# Designing a minibinder against a GyrI-like protein

The target is a GyrI-like domain-containing protein from Bacillaceae, and the sequence used may be a single domain of it. The site spans helices, strands and connecting loops. The binder is a helical protein of 86 residues.

Target sequence: MITRNIKVKKIGELKLIGIRVVCPGDQYIIEIPKAASKLKERVHEIKDLINKQIQLGAFIAEDTTGDLDGYWVGMEVEKIEVIPPGMVSLTIPPQTYVSSFYQGTNHGIRDAYRDMHEWAEINGYARRRDLWHLEKFYRFDSGEQVEVELLDTVESK

Starting binder: QLSASQLFNRFLRSHDYFAAFMSIYMDVMAYGGGDAEELLENAAEKLRELREKVAESGGEFDEEEMEEEFERILDEFEEELEELKQ

Co-folded model of the target and the binder:
Amino acid sequence: MITRNIKVKKIGELKLIGIRVVCPGDQYIIEIPKAASKLKERVHEIKDLINKQIQLGAFIAEDTTGDLDGYWVGMEVEKIEVIPPGMVSLTIPPQTYVSSFYQGTNHGIRDAYRDMHEWAEINGYARRRDLWHLEKFYRFDSGEQVEVELLDTVESK
Amino acid sequence: QLSASQLFNRFLRSHDYFAAFMSIYMDVMAYGGGDAEELLENAAEKLRELREKVAESGGEFDEEEMEEEFERILDEFEEELEELKQ
């Protein structure tokens, strides 16, 4: 596992267009990949993309119901004008994150999250489980390597 | 005060398992075989059994034990997928 550059960063408002996944908890292992695949096939339908090679995941880590429940797989856009059929928009307010960039095998992602949470605790950053958390996936074309930025939302100091 | 289903979903979110699910997709699609999709379905079935175990306990569960079970299911899937790639 290679975890590099755990740091704190502020990210301004993010606008996403993509697919919201809501299902029984045991089905996310199937439904999230399915949504990611569908989004990849339909990226050309989305206007004003900021980076067509990056998919974002977004979720709230606390208990949710209604419109806040689920996992969003989306593409960042400059503005939300037209939402393709079967897609949704999500606007994430400016937030402060503990950021960890991970490159390596799939099983190491779980350790990368553990390391990031431990780093945040040691450095006095309280996780805001009630706010949006982000995962930025940079590449999909290598079966053995994942490149992801993990973004835990924390309180500003 | 949370239902068993809500507790299971909270567990998934608080332990950030969604990124693992996204990366699993990348492995399965890169491999491209129906065998890998069957392995994924088997993992989902084991996760459903784990959720049912939470429900059977009335929503009471040892979070550390739950994490160990979840990690075992994902580790088994990853090991089986690696064997297919050979």
């Amino acid at each position: 596992m290679i975890t590099r550059n755990i740091k704190v960063k502020k990210i301004g408002e993010l606008k996403l267009i993509g697919i919201r996944v809501v299902c029984p908890g045991d089905q996310y292992i199937i439904e999230i990949p399915k949504a990611a695949s569908k989004l990849k096939e339909r990226v050309h339908e989305i206007k004003d993309l900021i980076n067509k090679q990056i998919q974002l995941g977004a979720f709230i880590a606390e208990d949710t119901t209604g419109d806040l429940d689920g996992y969003w797989v989306g593409m960042e856009v400059e503005k939300i004008e037209v939402i393709p059929p079967g897609m949704v928009s999500l606007t994430i307010p400016p937030q402060t994150y503990v950021s960890s960039f991970y490159q390596g095998t799939n099983h190491g992602i779980r350790d990368a999250y553990r390391d990031m949470h431990e780093w945040a605790e040691i450095n006095g950053y309280a996780r805001r489980r009630d706010l949006w958390h982000l995962e930025k996936f940079y590449r999909f074309d290598s079966g053995e390597q994942v490149e992801v930025e993990l973004l835990d939302t924390v309180e500003s100091k | 005060q949370l239902s068993a289903s809500q507790l299971f979903n909270r567990f998934l979110r608080s332990h950030d398992y969604f990124a693992a699910f996204m990366s699993i997709y990348m492995d399965v699609m890169a491999y491209g075989g129906g065998d890998a999709e069957e392995l994924l379905e088997n993992a989902a079935e084991k996760l459903r059994e784990l959720r049912e175990k939470v429900a059977e306990s009335g929503g009471e569960f040892d979070e550390e034990e739950m994490e160990e079970e979840f990690e075992r299911i994902l580790d088994e899937f990853e090991e089986e997928l690696e064997e297919l790639k050979q």

At the outset, binder helix 2 lies across target residues including Tyr28, Ile29, Ile32, Tyr71 and Phe137. Helices 1 and 3 flank the target's Gly25 and Asp26, and helix 4 faces its Arg110.

All structures and binding outcomes here are computed predictions, not measurements. Each candidate is built on the current lead, initially the starting binder, and compared with it. Mutations always refer to the binder.

## 1. L2N + F8N + I24K

L2N + F8N + I24K is predicted to diminish binding sharply. Binder Leu2 and Phe8 touch target Asp63 and Gly25/Asp26 respectively, whereas neither asparagine holds a steady contact. In helix 2, Lys24 lies against target Asn106 instead of Ile29, and the pose shifts. Removing three hydrophobic side chains together plausibly loosens the fit, and the starting binder remains the lead.

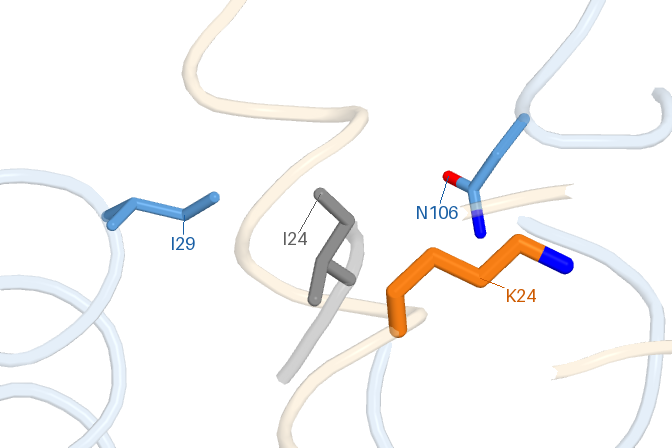
I24K with target Ile29 and Asn106, showing the old side chain in gray, the new one in orange and target residues in blue. Each close-up shows one of several predicted models, with close polar atoms joined by dashes; the description keeps to bonds found in a majority of the models.

## 2. R48E + E71I

R48E + E71I ranks far worse and is dropped. In helix 3, Glu48 puts a negative charge beside target Asp26, where arginine offers a positive one. In helix 4, Ile71 only grazes target Arg110, giving up the salt bridge of Glu71. Both mutations work against charge complementarity, so either could be responsible.

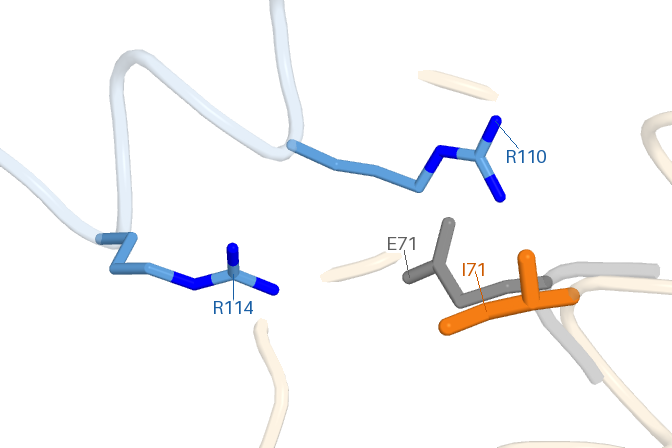
E71I with target Arg110 and Arg114.

## 3. F8M + F21W

F8M + F21W brings a predicted loss and is not kept. Binder Met8 retains target Gly25 but loses Asp26. In helix 2, Phe21 rests against target Tyr28, Ile29 and Ile32, while Trp21 meets only the first two. The larger ring may fit this hydrophobic patch less well.

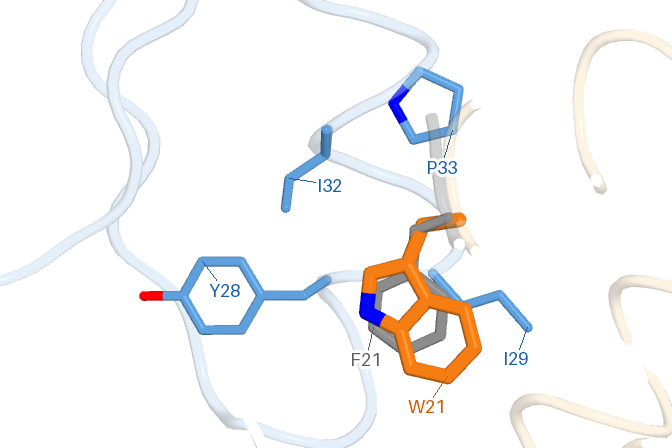
F21W with target Tyr28, Ile29, Ile32 and Pro33.

## 4. S14T + M22H

S14T + M22H is predicted to boost binding and becomes the current lead. Binder Thr14 preserves the serine's backbone hydrogen bond to target Arg127. Like methionine, His22 sits among target Ile32, Tyr71, Val73 and Phe137, but it trades Ala36 for Phe140 and adds hydrogen bonds to Gln55 and Tyr71. A polar ring seems suited to a greasy pocket that also offers bonding partners, although neither mutation is tested alone.

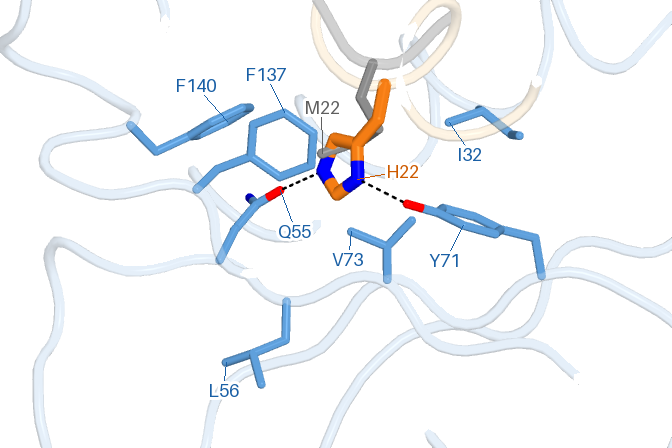
M22H with target Ile32, Gln55, Tyr71, Val73, Phe137 and Phe140.

## 5. R13D + S23E + R51Y

A large predicted loss rules out R13D + S23E + R51Y. The candidate cannot be placed reliably on the target, so only the old contacts are informative. Binder Arg13 bonds to the target backbone from Ile60 to Glu62 and pairs with Asp63 and Asp69, surroundings likely to repel aspartate. The mutations also remove binder Ser23, which hydrogen-bonds to target Asn106, and Arg51, which forms a salt bridge with target Asp26.

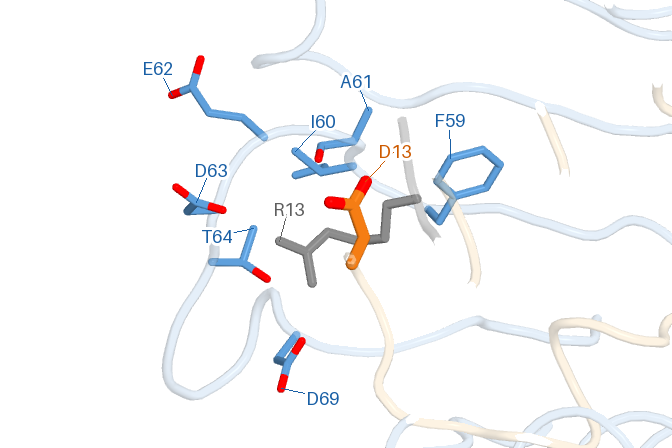
R13D, laid onto the earlier design's pose, with target residues Phe59 through Thr64 and Asp69.

## 6. F21I + R48M

F21I + R48M ranks much worse, leaving the lead unchanged. Binder Ile21 reaches only target Ile29, giving up Tyr28 and Ile32, so hydrophobicity without the ring's shape may be insufficient. Binder Met48 still touches target Asp26 but offers no opposite charge.

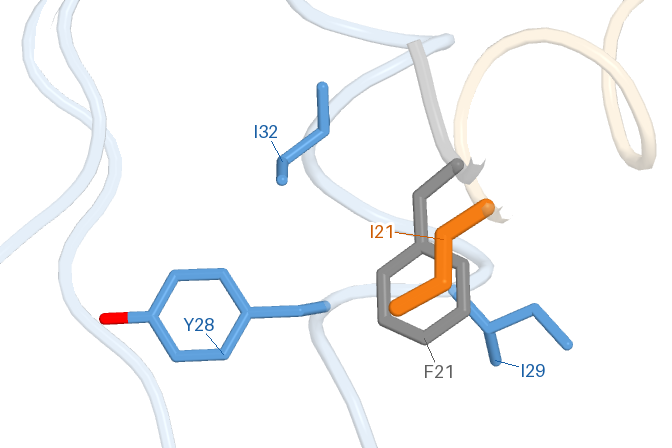
F21I with target Tyr28, Ile29 and Ile32.

## 7. I24L + M29D

I24L + M29D gives a predicted gain, and both mutations are carried forward. In helix 2, Leu24 meets target Ile29 and Pro33 just as isoleucine does, and Asp29, like methionine, only skims target Ser37. These contacts do not explain the gain. Leucine's greater preference for helices is one possible contribution.

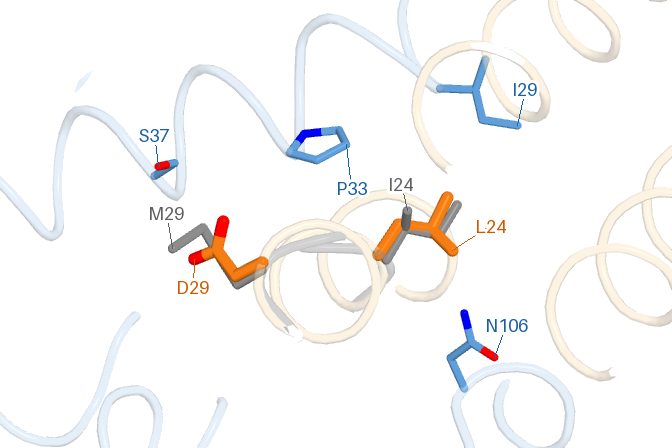
I24L + M29D with target Ile29, Pro33, Ser37 and Asn106.

## 8. F8L + N9I + R13K

F8L + N9I + R13K ranks better and takes over as the current lead. All three mutations lie in helix 1. Leu8 touches target Asp26 as well as Gly25, and Ile9 exchanges a hydrogen bond to the Gly25 backbone for packing against Gly25 and Tyr28. Binder Ser5 now bonds to that backbone instead.

Binder Lys13 stays against target Phe59 and Ala61. It gives up arginine's salt bridge to Asp69 and bond to Ala61, but hydrogen-bonds to Thr64 and the backbone of Ile60 and Glu62. Added hydrophobic contact with polar anchoring preserved may account for the gain, which belongs to the set as a whole.

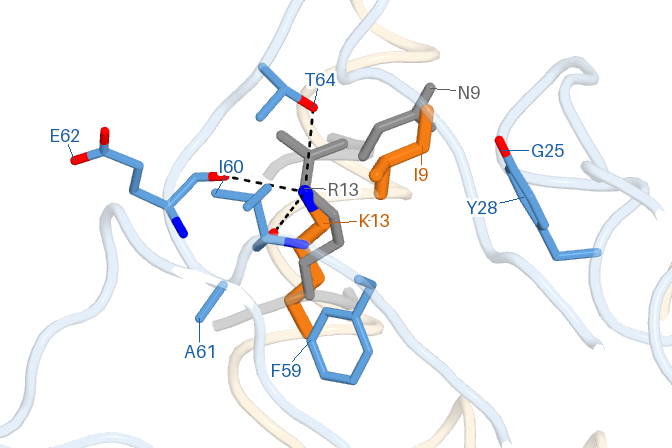
R13K + N9I with target Gly25, Tyr28, Phe59, Ile60, Ala61, Glu62 and Thr64.

## 9. H15Y + R51K

H15Y + R51K leaves predicted binding about the same and is not adopted. Binder residue 15 bonds to target Arg110 through its backbone, which tyrosine can do equally well. Binder Lys51 maintains the salt bridge to target Asp26, suggesting that either positive side chain serves.

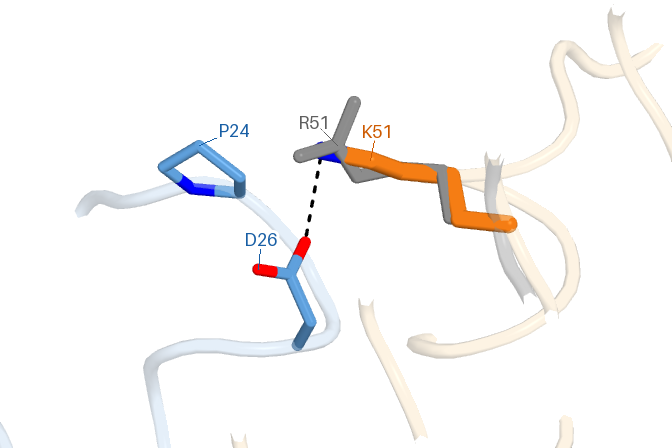
R51K with target Pro24 and Asp26.

## 10. Y17Q + E78D

Y17Q + E78D ranks roughly level, so the current lead stays. Binder Gln17 loses tyrosine's hydrogen bond and most of its contact with target Arg110. However, binder Asp78 keeps its salt bridge to that arginine and touches target His107, while binder Asp75 adds another bridge to Arg110. The acidic residues may compensate, or Tyr17 may contribute little.

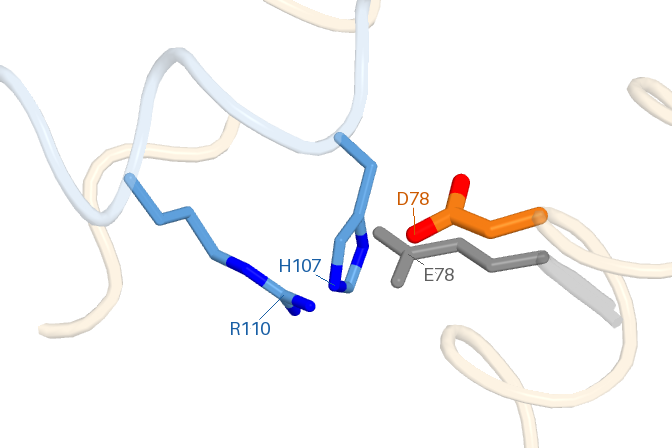
E78D with target His107 and Arg110.

## 11. F21Y + L40Y

F21Y + L40Y is predicted to diminish binding greatly and is discarded. Binder Tyr21 keeps target Tyr28, Ile29 and Ile32 as neighbors, but brings a hydroxyl to a largely nonpolar patch. In helix 3, Tyr40 retains target Ile30 and swaps Ile29 for Pro33. A poorly solvated hydroxyl or extra bulk could be costly, though the contacts alone do not explain so large a loss.

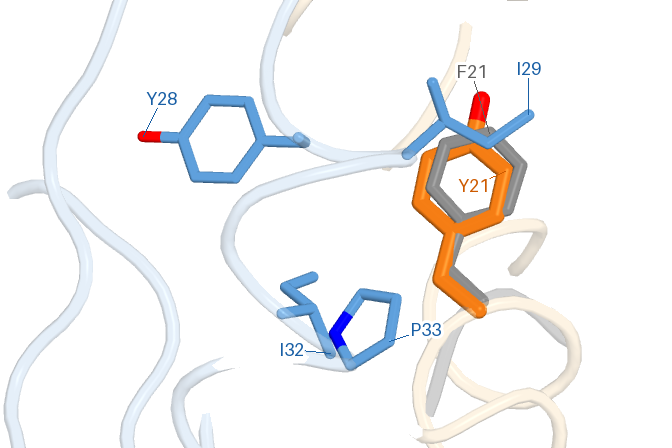
F21Y with target Tyr28, Ile29, Ile32 and Pro33.

## 12. L8E + R51K

L8E + R51K falls far behind the current lead in the predictions and is set aside. Binder Glu8 still touches target Gly25 but places a like charge near Asp26, and binder Ser5 and Ile9 lose their respective contacts with target Gly25 and Tyr28. Binder Lys51 keeps its salt bridge. Since R51K is tolerated in candidate 9, L8E is the likelier cause.

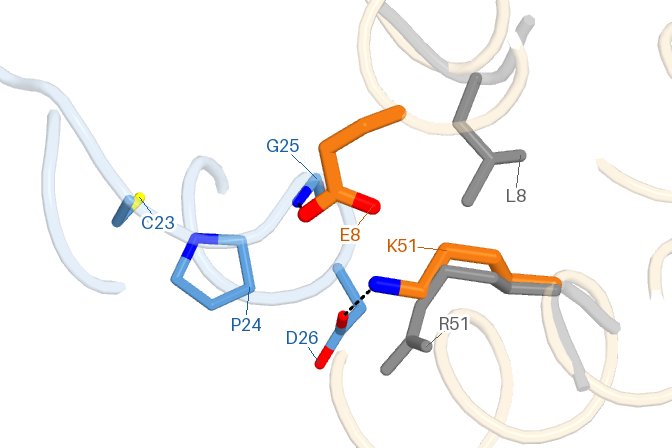
L8E + R51K, with the old binder laid onto the new pose, beside target Cys23, Pro24, Gly25 and Asp26.

## 13. D16G + Y17L

D16G + Y17L ranks worse and goes no further. Binder Asp16, in the loop before helix 2, lies against target Tyr113 and hydrogen-bonds to His117; glycine loses the bond and most of the contact. Binder Leu17 touches target Arg110 without bonding to it. Candidate 10 tolerates losing that bond, which casts more suspicion on D16G.

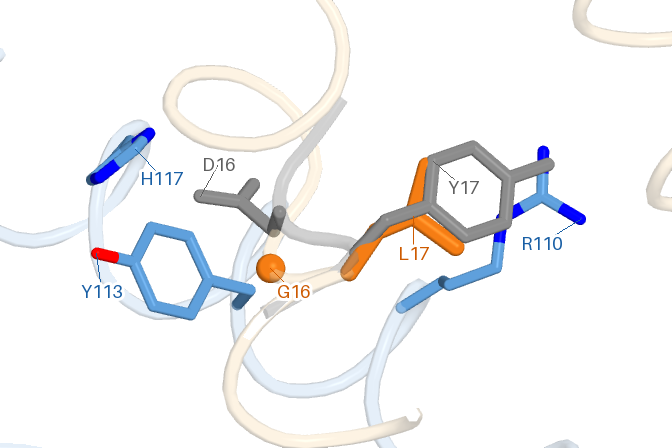
D16G + Y17L with target Arg110, Tyr113 and His117.

## 14. Y17F + L40K + F77Q

The prediction for Y17F + L40K + F77Q is a loss, so the lead holds. Binder Phe17 meets target Arg110 without a hydrogen bond. Binder Lys40 and Gln77 both lose contact with target Ile29, and binder Phe21 slips off target Tyr28 and Ile32. Polar side chains in helices 3 and 4 may undermine the hydrophobic cluster around the target's Ile29.

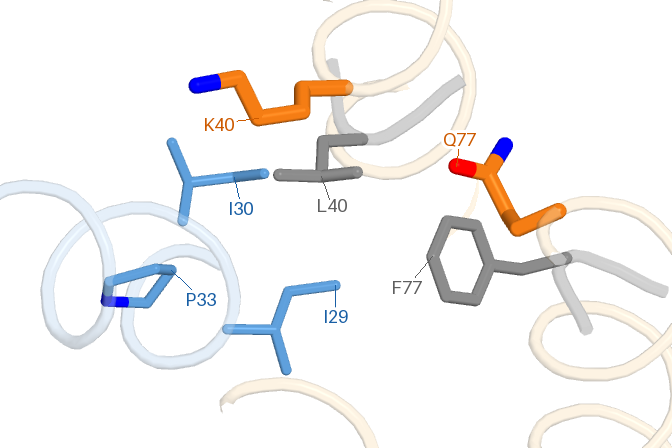
L40K + F77Q with target Ile29, Ile30 and Pro33.

## 15. F18M + R48D

F18M + R48D is predicted to diminish binding and is not retained. In helix 2, Met18 touches the same target residues as phenylalanine (Tyr28, Ile32, Phe59 and Tyr71), though a flexible chain may fill this aromatic pocket less well. Binder Asp48 brings a negative charge next to target Asp26, as Glu48 does in candidate 2.

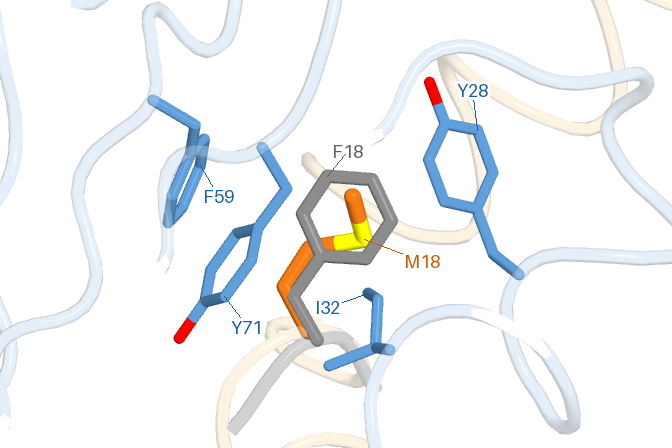
F18M with target Tyr28, Ile32, Phe59 and Tyr71.

## 16. D16I + A19V

D16I + A19V ranks worse and is left behind. Binder Ile16 preserves contact with target Tyr113 but cannot hydrogen-bond to His117. Binder Val19 adds target Ile109 to its contact with Glu135. As in candidate 13, the missing His117 bond may matter, although branched valine could also sit poorly in helix 2.

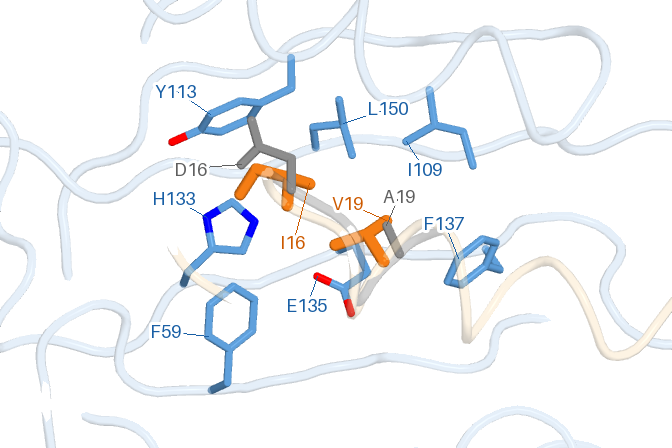
A19V + D16I with target Phe59, Ile109, Tyr113, Glu135 and Phe137.

## 17. I9T + F18L

I9T + F18L yields a predicted loss, and the current lead stands. Binder Thr9 makes only faint contact with target Gly25 and Tyr28. Binder Leu18 keeps target Ile32, Phe59 and Tyr71 but misses Tyr28. Both smaller side chains withdraw from the same tyrosine, suggesting that covering it is useful.

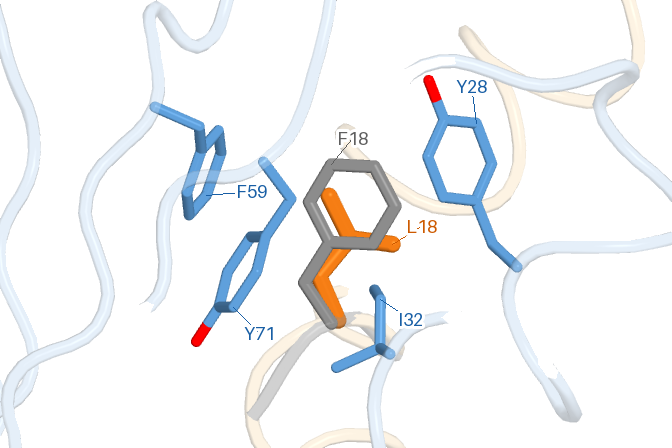
F18L with target Tyr28, Ile32, Phe59 and Tyr71.

## The final design

Candidate 8 is the best overall, carrying F8L + N9I + R13K + S14T + M22H + I24L + M29D. It ranks far better than the starting binder, and its interface is predicted with confidence.

Final binder: QLSASQLLIRFLKTHDYFAAFHSLYMDVDAYGGGDAEELLENAAEKLRELREKVAESGGEFDEEEMEEEFERILDEFEEELEELKQ

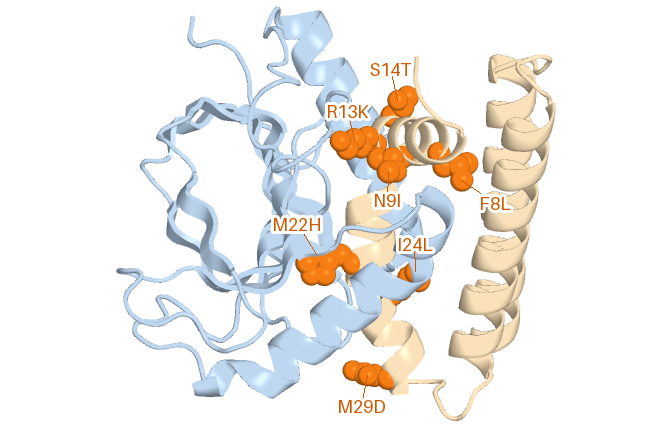
The whole final complex, with the target in pale blue, the binder in pale orange and side chains that differ from the start as orange spheres.

## What this target wants from a binder

The predictions favor a close hydrophobic fit around target Tyr28, Ile29 and Ile32, though mutations always come in groups, so individual preferences are inferences. Phenylalanine is preferred at binder positions 18 and 21, supported by Leu8, Ile9, Leu24, Leu40 and Phe77. At position 22, histidine combines packing with hydrogen bonds to target Gln55 and Tyr71.

Around this core, the predictions favor matched polar groups. Binder Lys13 engages the target's Ile60 to Thr64 loop, Asp16 bonds to target His117, and an acid at binder position 78 pairs with target Arg110. Target Asp26 is best faced by binder Arg48 and either arginine or lysine at 51. Binder positions 15 and 17 appear more flexible.

The predictions disfavor acids near the target's acidic residues, at binder positions 8, 13 and 48, and polar replacements within the hydrophobic cluster. Every candidate that replaces binder Asp16, Phe18 or Phe21 ranks worse, even when the substitute is chemically similar.